The target, SbnB, a bacterial protein of 2,3-diaminopropionate biosynthesis, posed a problem in two kinds of chemistry. Its site combined an exposed strand edge, whose backbone needed hydrogen-bond partners, with a broad nonpolar surface bordered by loops. The starting minibinder, 84 residues long, paired a strand with that edge and laid helices against the nonpolar surface. All structures and binding effects here, however plausible, were computed rather than measured.

Target sequence: MSSPGTETSLEHAIRQSDVIVFATTAASPHLHDPEWFSHCPVVLHLSLRDLAPSIVQASCNVVDDIDHCLRAMTSLHLTEVATGHRRFVRTSLPHLLCGGELPARDRPIVFSPFGLGILDIAVGHWVYERLADRQAPVPRFYFDLQRA

Starting binder: DDFFDDDDLLRLLLAFSALPFDIEAIPAASSASTFEIIVSAFRELIRRRRRRRGDDDDDAEDFDAREVEYGGRTTIAFKFVRSR

Structure prediction before any mutation:
């Protein structure tokens, strides 16, 4: 049992939530226990390296670009180093936009975008066509995500 | 279940694919916290989902959001409010 005050609060929030967003500046993985995600939430892993390989391997991982997401010491890169393979990457957003099958909901779905400009263009084009009538994509924002 | 059909999931991923590190679009003078920006994006996503499903209460929140800081790190968790 780790520190009750802070880790219990984070664990509680994760276990009771349907969508979890990691937007940190963590220098190394700080979540290690896949049981916190046993309710199979959707995880938006917007920062680089919060999730340890144990969680990545237990999850259905969706990326924006396979080659770029497996670099820069991302959680996915660390998992490829630890396991020697990339089979934990299930699919990519471009593949899904072209009609690929979405993953089953029997595992956590972890979306780990690297945030490439090429993907932003493809997403904007697809969102414009698919959602009709200029339902605005989320505007580009300046995020203060790098403090720490 | 109704919030996470295949279309809802794809829209969620699309909405958040442009946010994480596309940081040059927001004016430097913005005082909005990361939490407020992400919650606003999620609120807009949910509001549009309600419109597509014919639920015409644009002022209702369908989720609870909390920010959890741990060791100077920010995690944001959303719990859907299922009976609204």
């Amino acid at each position: 049992m780790s520190s009750p005050g802070t880790e219990t609060s984070l664990e509680h929030a994760i276990r009771q939530s349907d969508v979890i967003v990691f937007a940190t500046t963590a220098a190394s993985p700080h979540l290690h226990d896949p049981e916190w995600f046993s309710h199979c939430p959707v995880v938006l892993h917007l920062s680089l390296r919060d999730l340890a390989p144990s969680i990545v391997q237990a999850s259905c991982n969706v990326v924006d670009d396979i080659d770029h997401c497996l670099r820069a010491m991302t959680s996915l890169h660390l998992t490829e180093v630890a396991t020697g393979h990339r089979r934990f990457v299930r699919t990519s957003l471009p593949h899904l936009l072209c009609g690929g099958e979405l993953p089953a909901r029997d595992r956590p779905i972890v979306f780990s975008p690297f945030g490439l400009g090429i993907l932003d263009i493809a997403v904007g084009h697809w969102v414009y066509e698919r959602l009709a009538d200029r339902q605005a994509p989320v505007p580009r924002f300046y995020f203060d995500l790098q403090r720490a | 279940d109704d919030f996470f059909d295949d279309d809802d999931l794809l829209r969620l991923l699309l909405a958040f694919s442009a946010l994480p590190f596309d940081i040059e679009a927001i004016p430097a003078a913005s005082s909005a916290s990361t939490f407020e920006i992400i919650v606003s994006a999620f609120r807009e996503l949910i509001r549009r989902r309600r419109r597509r499903r014919g639920d015409d209460d644009d002022d209702a929140e369908d989720f609870d959001a909390r920010e959890v800081e741990y060791g100077g790190r920010t995690t944001i968790a959303f719990k859907f409010v299922r009976s609204r």

Each mutant was made from, and compared with, the best design so far, called the template. All mutations were in the binder; three-letter names denote target residues unless marked otherwise.

## Mutant 1: position 16

Phenylalanine 16 to proline replaced a first-helix ring that rested on Leu44 and Leu46. With this mutation, the complex was predicted to be far less stable. No reliable binding pose emerged, probably because proline both removed the ring and disrupted the helix's backbone hydrogen bonding.

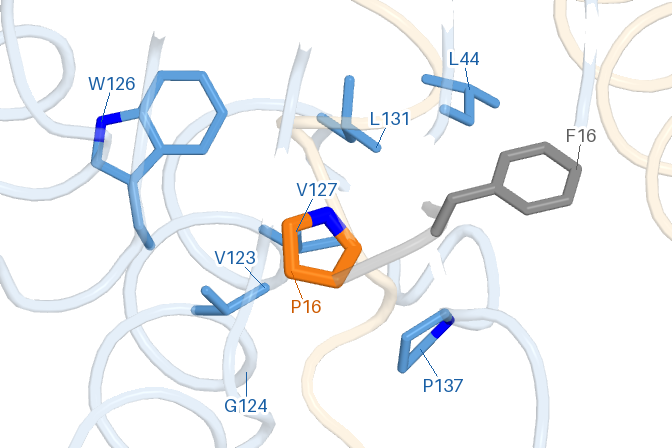
Phenylalanine 16 to proline, overlaid on the template's pose near Leu44 and Val127, with the old side chain gray, the new one orange and target residues blue. Only one of the repeated predictions is pictured each time, with dashes for its possible hydrogen bonds; a bond that most other predictions lack is treated as absent in the text.

## Mutant 2: position 13

Leucine 13 to methionine altered a first-helix contact with Phe111. Binding-wise, the mutant was predicted to be essentially unchanged, and the template stayed. Methionine also reached Val62 and Leu93, but the pose moved and the binder's Leu12 left Val19, so gains and losses may have cancelled.

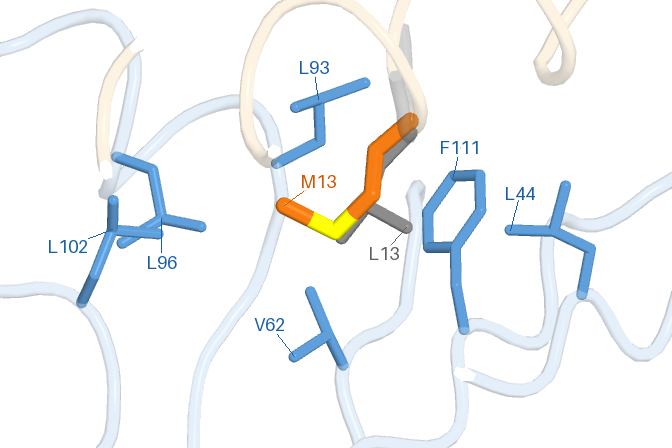
Leucine 13 to methionine, near Val62, Leu93 and Phe111.

## Mutant 3: positions 19, 24 and 70

Leucine 19 to methionine and glutamate 24 to valine changed first-helix residues without steady contacts, while tyrosine 70 to lysine replaced a strand residue lying on Thr6. The computed effect on binding, judged against the template, was a large reduction. In a shifted pose, methionine and valine only grazed Leu46, and lysine found no lasting partner. No single mutation could be blamed.

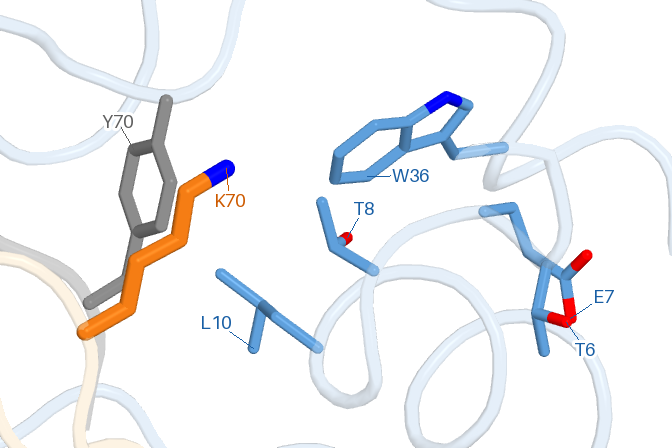
Tyrosine 70 to lysine, near Thr6 and Leu10.

## Mutant 4: position 73

Arginine 73 to asparagine shortened a second-strand side chain touching Thr24 and His30. The modelled complex was about as stable as before, and the mutation was not kept. Asparagine retained both contacts and added Ala26, although the binder's Thr74 lost its backbone bond to Ala23. The positive charge seemed dispensable.

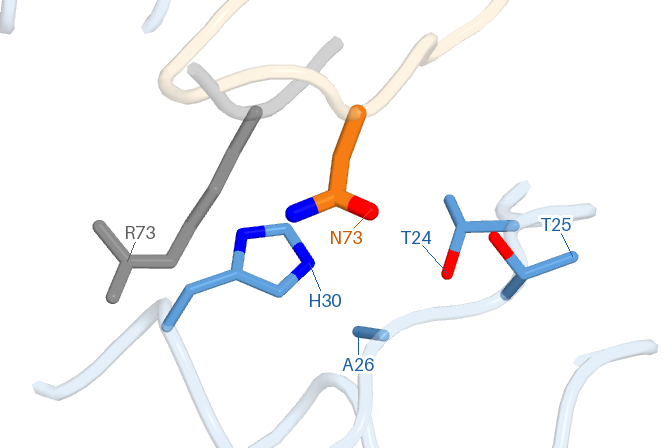
Arginine 73 to asparagine, near Thr24, Ala26 and His30.

## Mutant 5: positions 6, 19 and 38

Aspartate 6 to threonine replaced a residue that touched Leu102 and formed a salt bridge with Arg105. It came with leucine 19 to methionine, which lacked steady contacts, and isoleucine 38 to proline, where the second helix met Val21. Predicted binding was severely impaired, with no trustworthy pose. Proline within a helix was a plausible cause, though not an isolated one.

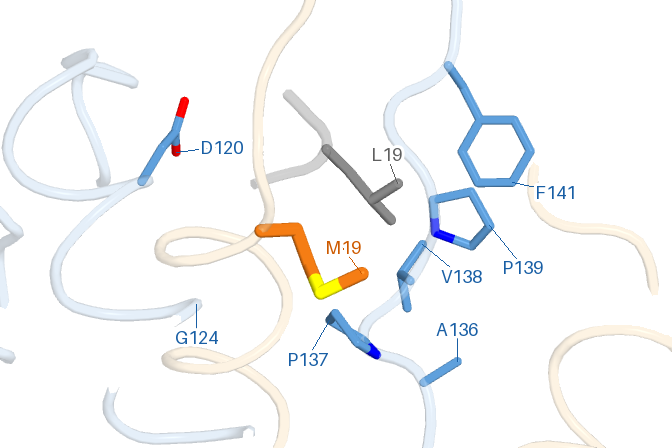
Leucine 19 to methionine, overlaid on the template's pose near Asp120 and Phe141.

## Mutant 6: position 78

Phenylalanine 78 to tryptophan enlarged a strand residue that covered Val19 and Val21 and paired its backbone with Asp18 and Val19. The expected effect on binding was a steep drop. The complex could not be modelled with confidence, suggesting that this spot required a close match in shape.

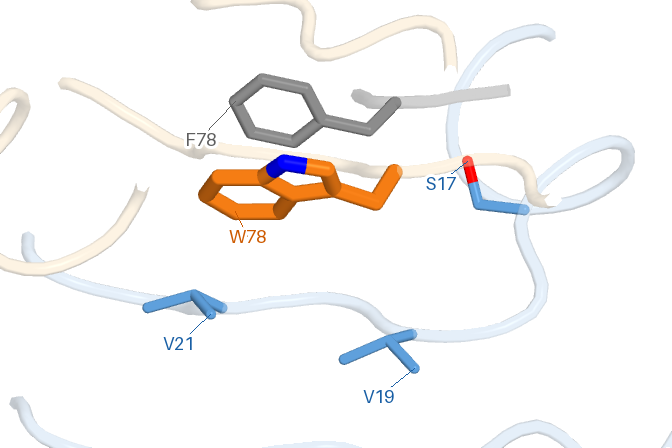
Phenylalanine 78 to tryptophan, near Val19 and Val21.

## Mutant 7: positions 37, 72 and 80

Isoleucine 37 to serine and glycine 72 to glutamine involved no steady contacts; phenylalanine 80 to tryptophan changed a strand residue lying against Asp18 and Val19. The complex was predicted to be less stable. The pose shifted, and tryptophan kept Asp18 but lost Val19, while glutamine merely brushed Thr25. Poorer packing or loss of the flexible loop glycine could have contributed.

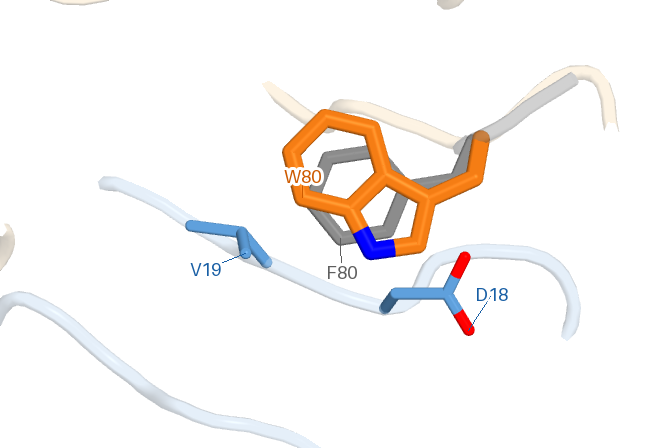
Phenylalanine 80 to tryptophan, near Asp18 and Val19.

## Mutant 8: positions 6, 13 and 42

Aspartate 6 to phenylalanine, leucine 13 to phenylalanine and phenylalanine 42 to leucine changed the partners of Arg105, Phe111 and Val19, respectively. In binding terms, the mutant was computed to be much worse, and it found no dependable pose. A lost salt bridge, crowding at position 13 and thinner cover for Val19 were all possible causes.

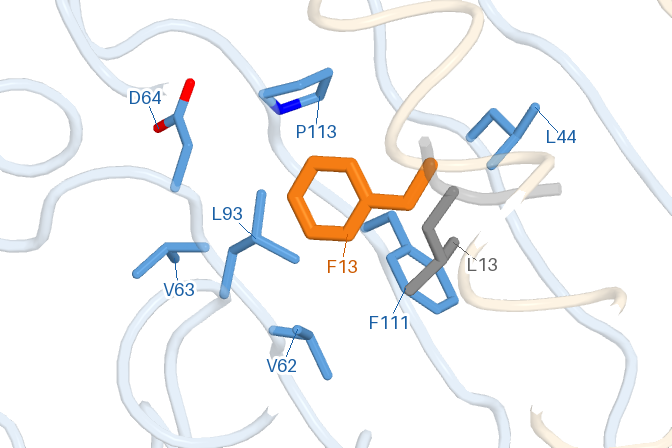
Leucine 13 to phenylalanine, near Val62, Leu93 and Phe111.

## Mutant 9: positions 11, 26 and 74

Arginine 11 to methionine and isoleucine 26 to lysine, both without steady contacts, accompanied threonine 74 to tyrosine, whose backbone had paired with Ala23. Against the template, the predicted effect was a large loss of binding. The binder moved, and tyrosine only skimmed Ala23 and Thr24. Replacing a compact, strand-favoring residue may have loosened the pairing, though mutant 4 had lost the same bond without evident cost.

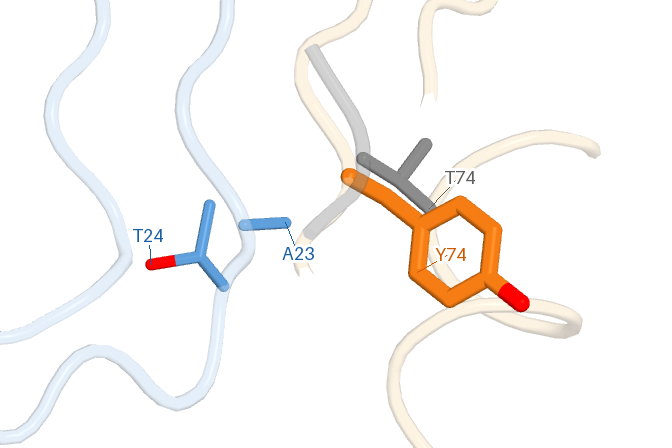
Threonine 74 to tyrosine, near Ala23 and Thr24.

## Mutant 10: positions 7, 16 and 79

Aspartate 7 to glycine changed a helix residue with no steady partner, phenylalanine 16 to leucine removed the ring on Leu44 and Leu46, and lysine 79 to tryptophan altered a contact with Ser17. The complex was expected to be far less stable, and no credible pose appeared. As in mutant 1, losing the ring may have mattered, but the other mutations could not be excluded.

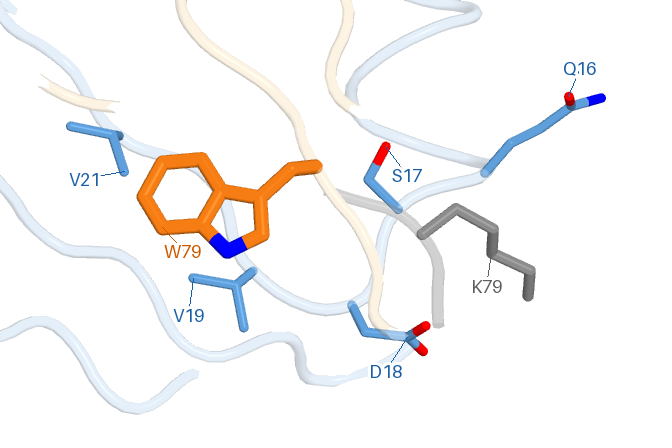
Lysine 79 to tryptophan, overlaid on the template's pose near Gln16, Ser17 and Asp18.

## Mutant 11: position 20

Proline 20 to lysine replaced a first-helix residue resting on Leu46 and Pro113. Predicted binding was improved, and this mutant became the template. Lysine hydrogen-bonded to the backbones of both residues and lay along Phe114 and Gly115. In the adjusted pose, the binder's Ser17 also bonded to Asp64 and Leu116. An amine on a long arm probably suited the loop carbonyls, and removing proline may have relaxed the helix.

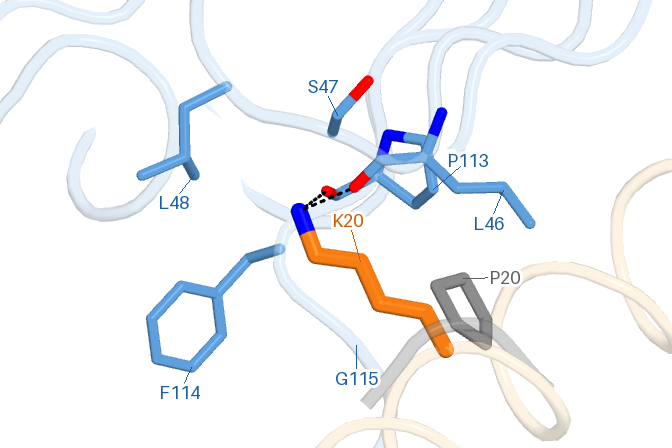
Proline 20 to lysine, near Leu46, Pro113, Phe114 and Gly115.

## Mutant 12: positions 1, 6 and 13

Aspartate 1 to glutamine, at the free terminus, joined aspartate 6 to glutamine, then touching Leu102, and leucine 13 to methionine, on Phe111. The computed effect on binding was an improvement, and all three were carried forward. Glutamine 6 hydrogen-bonded to the backbones of Gly100 and Leu102, and methionine again added Val62 and Leu93. Methionine alone had been neutral earlier, so the amide's bonds were an appealing but unproven explanation.

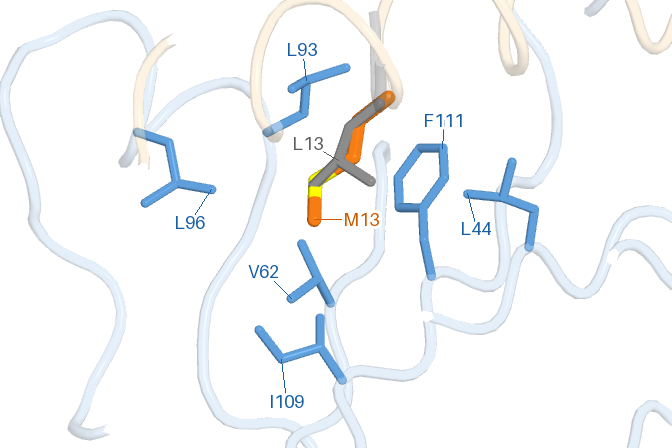
Leucine 13 to methionine, near Val62, Leu93 and Phe111.

## Mutant 13: positions 9, 38 and 72

Leucine 9 to tryptophan and isoleucine 38 to tyrosine enlarged helix residues on Val42 and Val21, respectively; glycine 72 to threonine changed a loop residue without steady contacts. The modelled complex was about as stable as the template, which was retained. Tryptophan added Val19 and Leu102, tyrosine switched to Leu46, and threonine grazed Thr25. The pose moved and hydrogen bonds to Arg105 and Asp64 disappeared, perhaps offsetting the extra packing.

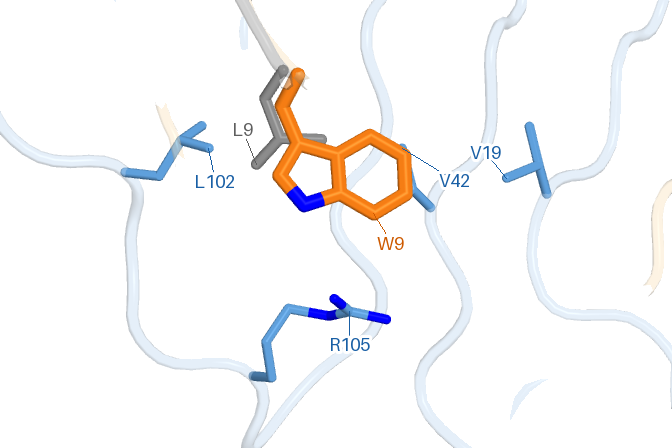
Leucine 9 to tryptophan near Val19, Val42 and Leu102, with the old binder overlaid on the new pose.

## Mutant 14: position 24

Glutamate 24 to arginine reversed the charge of a helix residue lacking a steady partner. Binding-wise, the prediction was little changed, and the template stood. Arginine bonded to the backbones of Phe114 and Gly115, but the binder's Lys20 lost its bond to Phe114. The two donors may have competed for one loop.

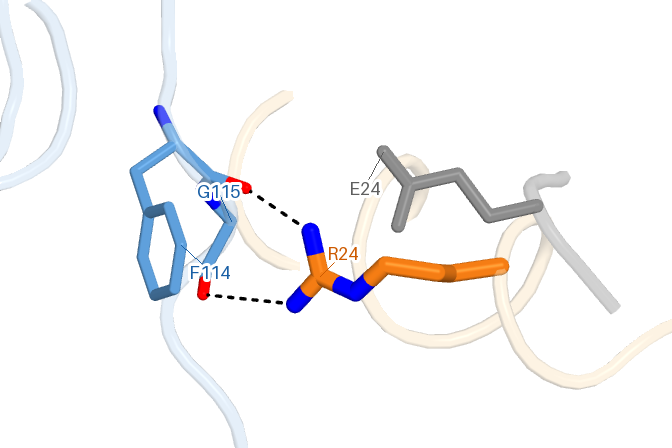
Glutamate 24 to arginine near Phe114 and Gly115, with the old binder overlaid on the new pose.

## Mutant 15: position 70

Tyrosine 70 to phenylalanine removed the hydroxyl from a ring that now lay against Thr24, Ala26 and His30. The expected effect on binding was neutral, and the mutation was set aside. Phenylalanine held no steady contact, suggesting that this peripheral packing contributed little.

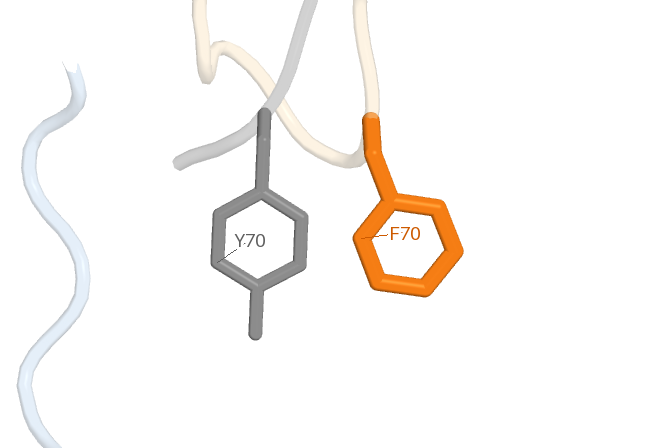
Tyrosine 70 to phenylalanine, with the old binder overlaid on the new pose and no target residue close enough to draw.

## Mutant 16: positions 17, 30 and 37

Serine 17 to alanine changed a first-helix residue that touched Phe111 and hydrogen-bonded to Asp64 and Leu116. Serine 30 to aspartate and isoleucine 37 to leucine involved no steady contacts. The complex was predicted to be more stable, making this the new template. Alanine gave up the hydroxyl's bonds but kept the backbone bond to Leu116 and packed against Phe111 and Leu116. A small, helix-favoring nonpolar residue plausibly suited these neighbors, although the other two mutations may have helped the fold.

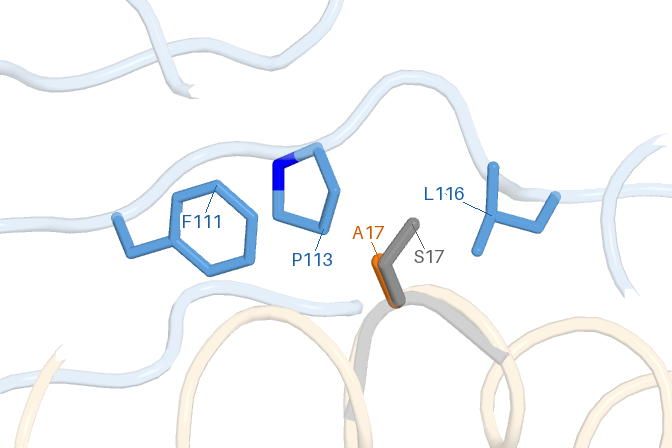
Serine 17 to alanine near Phe111, Pro113 and Leu116, with the old binder overlaid on the new pose.

## Mutant 17: positions 52, 71 and 78

Arginine 52 to lysine involved no steady contact, glycine 71 to tryptophan changed a loop residue backbone-bonded to Thr25, and phenylalanine 78 to aspartate replaced the ring over Val19 and Val21. Predicted binding was badly impaired, with no convincing pose. A charge against two valines was probably costly, and tryptophan may have strained the turn.

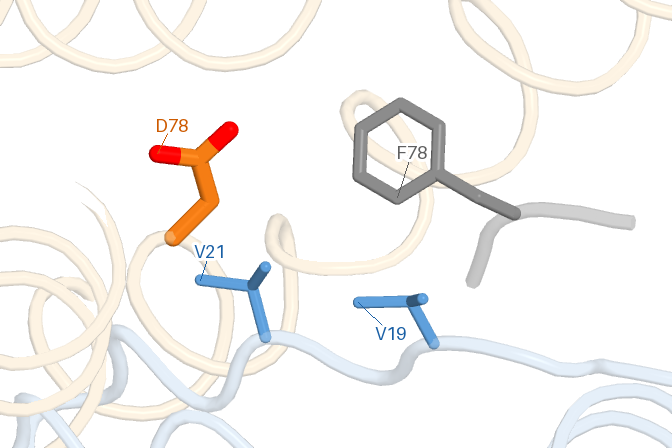
Phenylalanine 78 to aspartate, overlaid on the template's pose near Val19 and Val21.

## What the target wanted

The best design was mutant 16, which accumulated the mutations of mutants 11, 12 and 16. It had a confidently modelled interface and was predicted to bind far better than the starting binder.

Final binder: QDFFDQDDLLRLMLAFAALKFDIEAIPAADSASTFELIVSAFRELIRRRRRRRGDDDDDAEDFDAREVEYGGRTTIAFKFVRSR

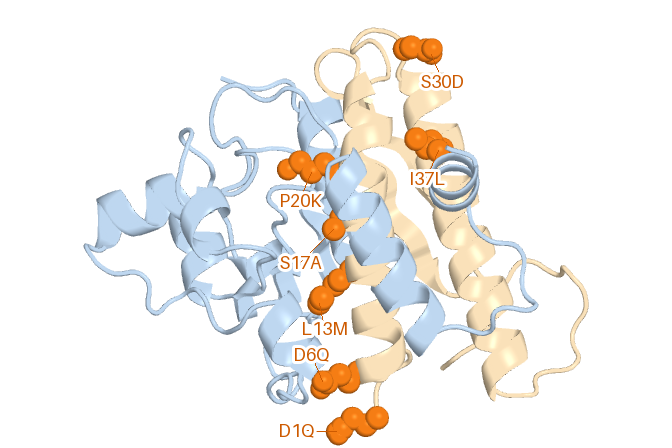
The final complex, with the target pale blue, the binder pale orange and side chains differing from the start as orange spheres.

The predictions favored a binder strand, positions 74 to 80, paired with the target's edge from Asp18 to Ala23, with phenylalanine 78 covering Val19 and Val21. Along the first helix, they favored nonpolar side chains: leucines at 9, 10, 12 and 14, methionine or leucine at 13, phenylalanine at 16 and, tentatively, alanine at 17. Hydrogen-bond donors suited the bordering target loops, most clearly lysine 20 and possibly glutamine 6.

The predictions disfavored new prolines in the contacting helices, removal of the ring at 16, and tryptophan or charge at 78. Bulkier residues at 74, 79 and 80 were also suspect, though tested only in combination. Additional contacts, as at 24, brought no predicted gain when others were lost in exchange.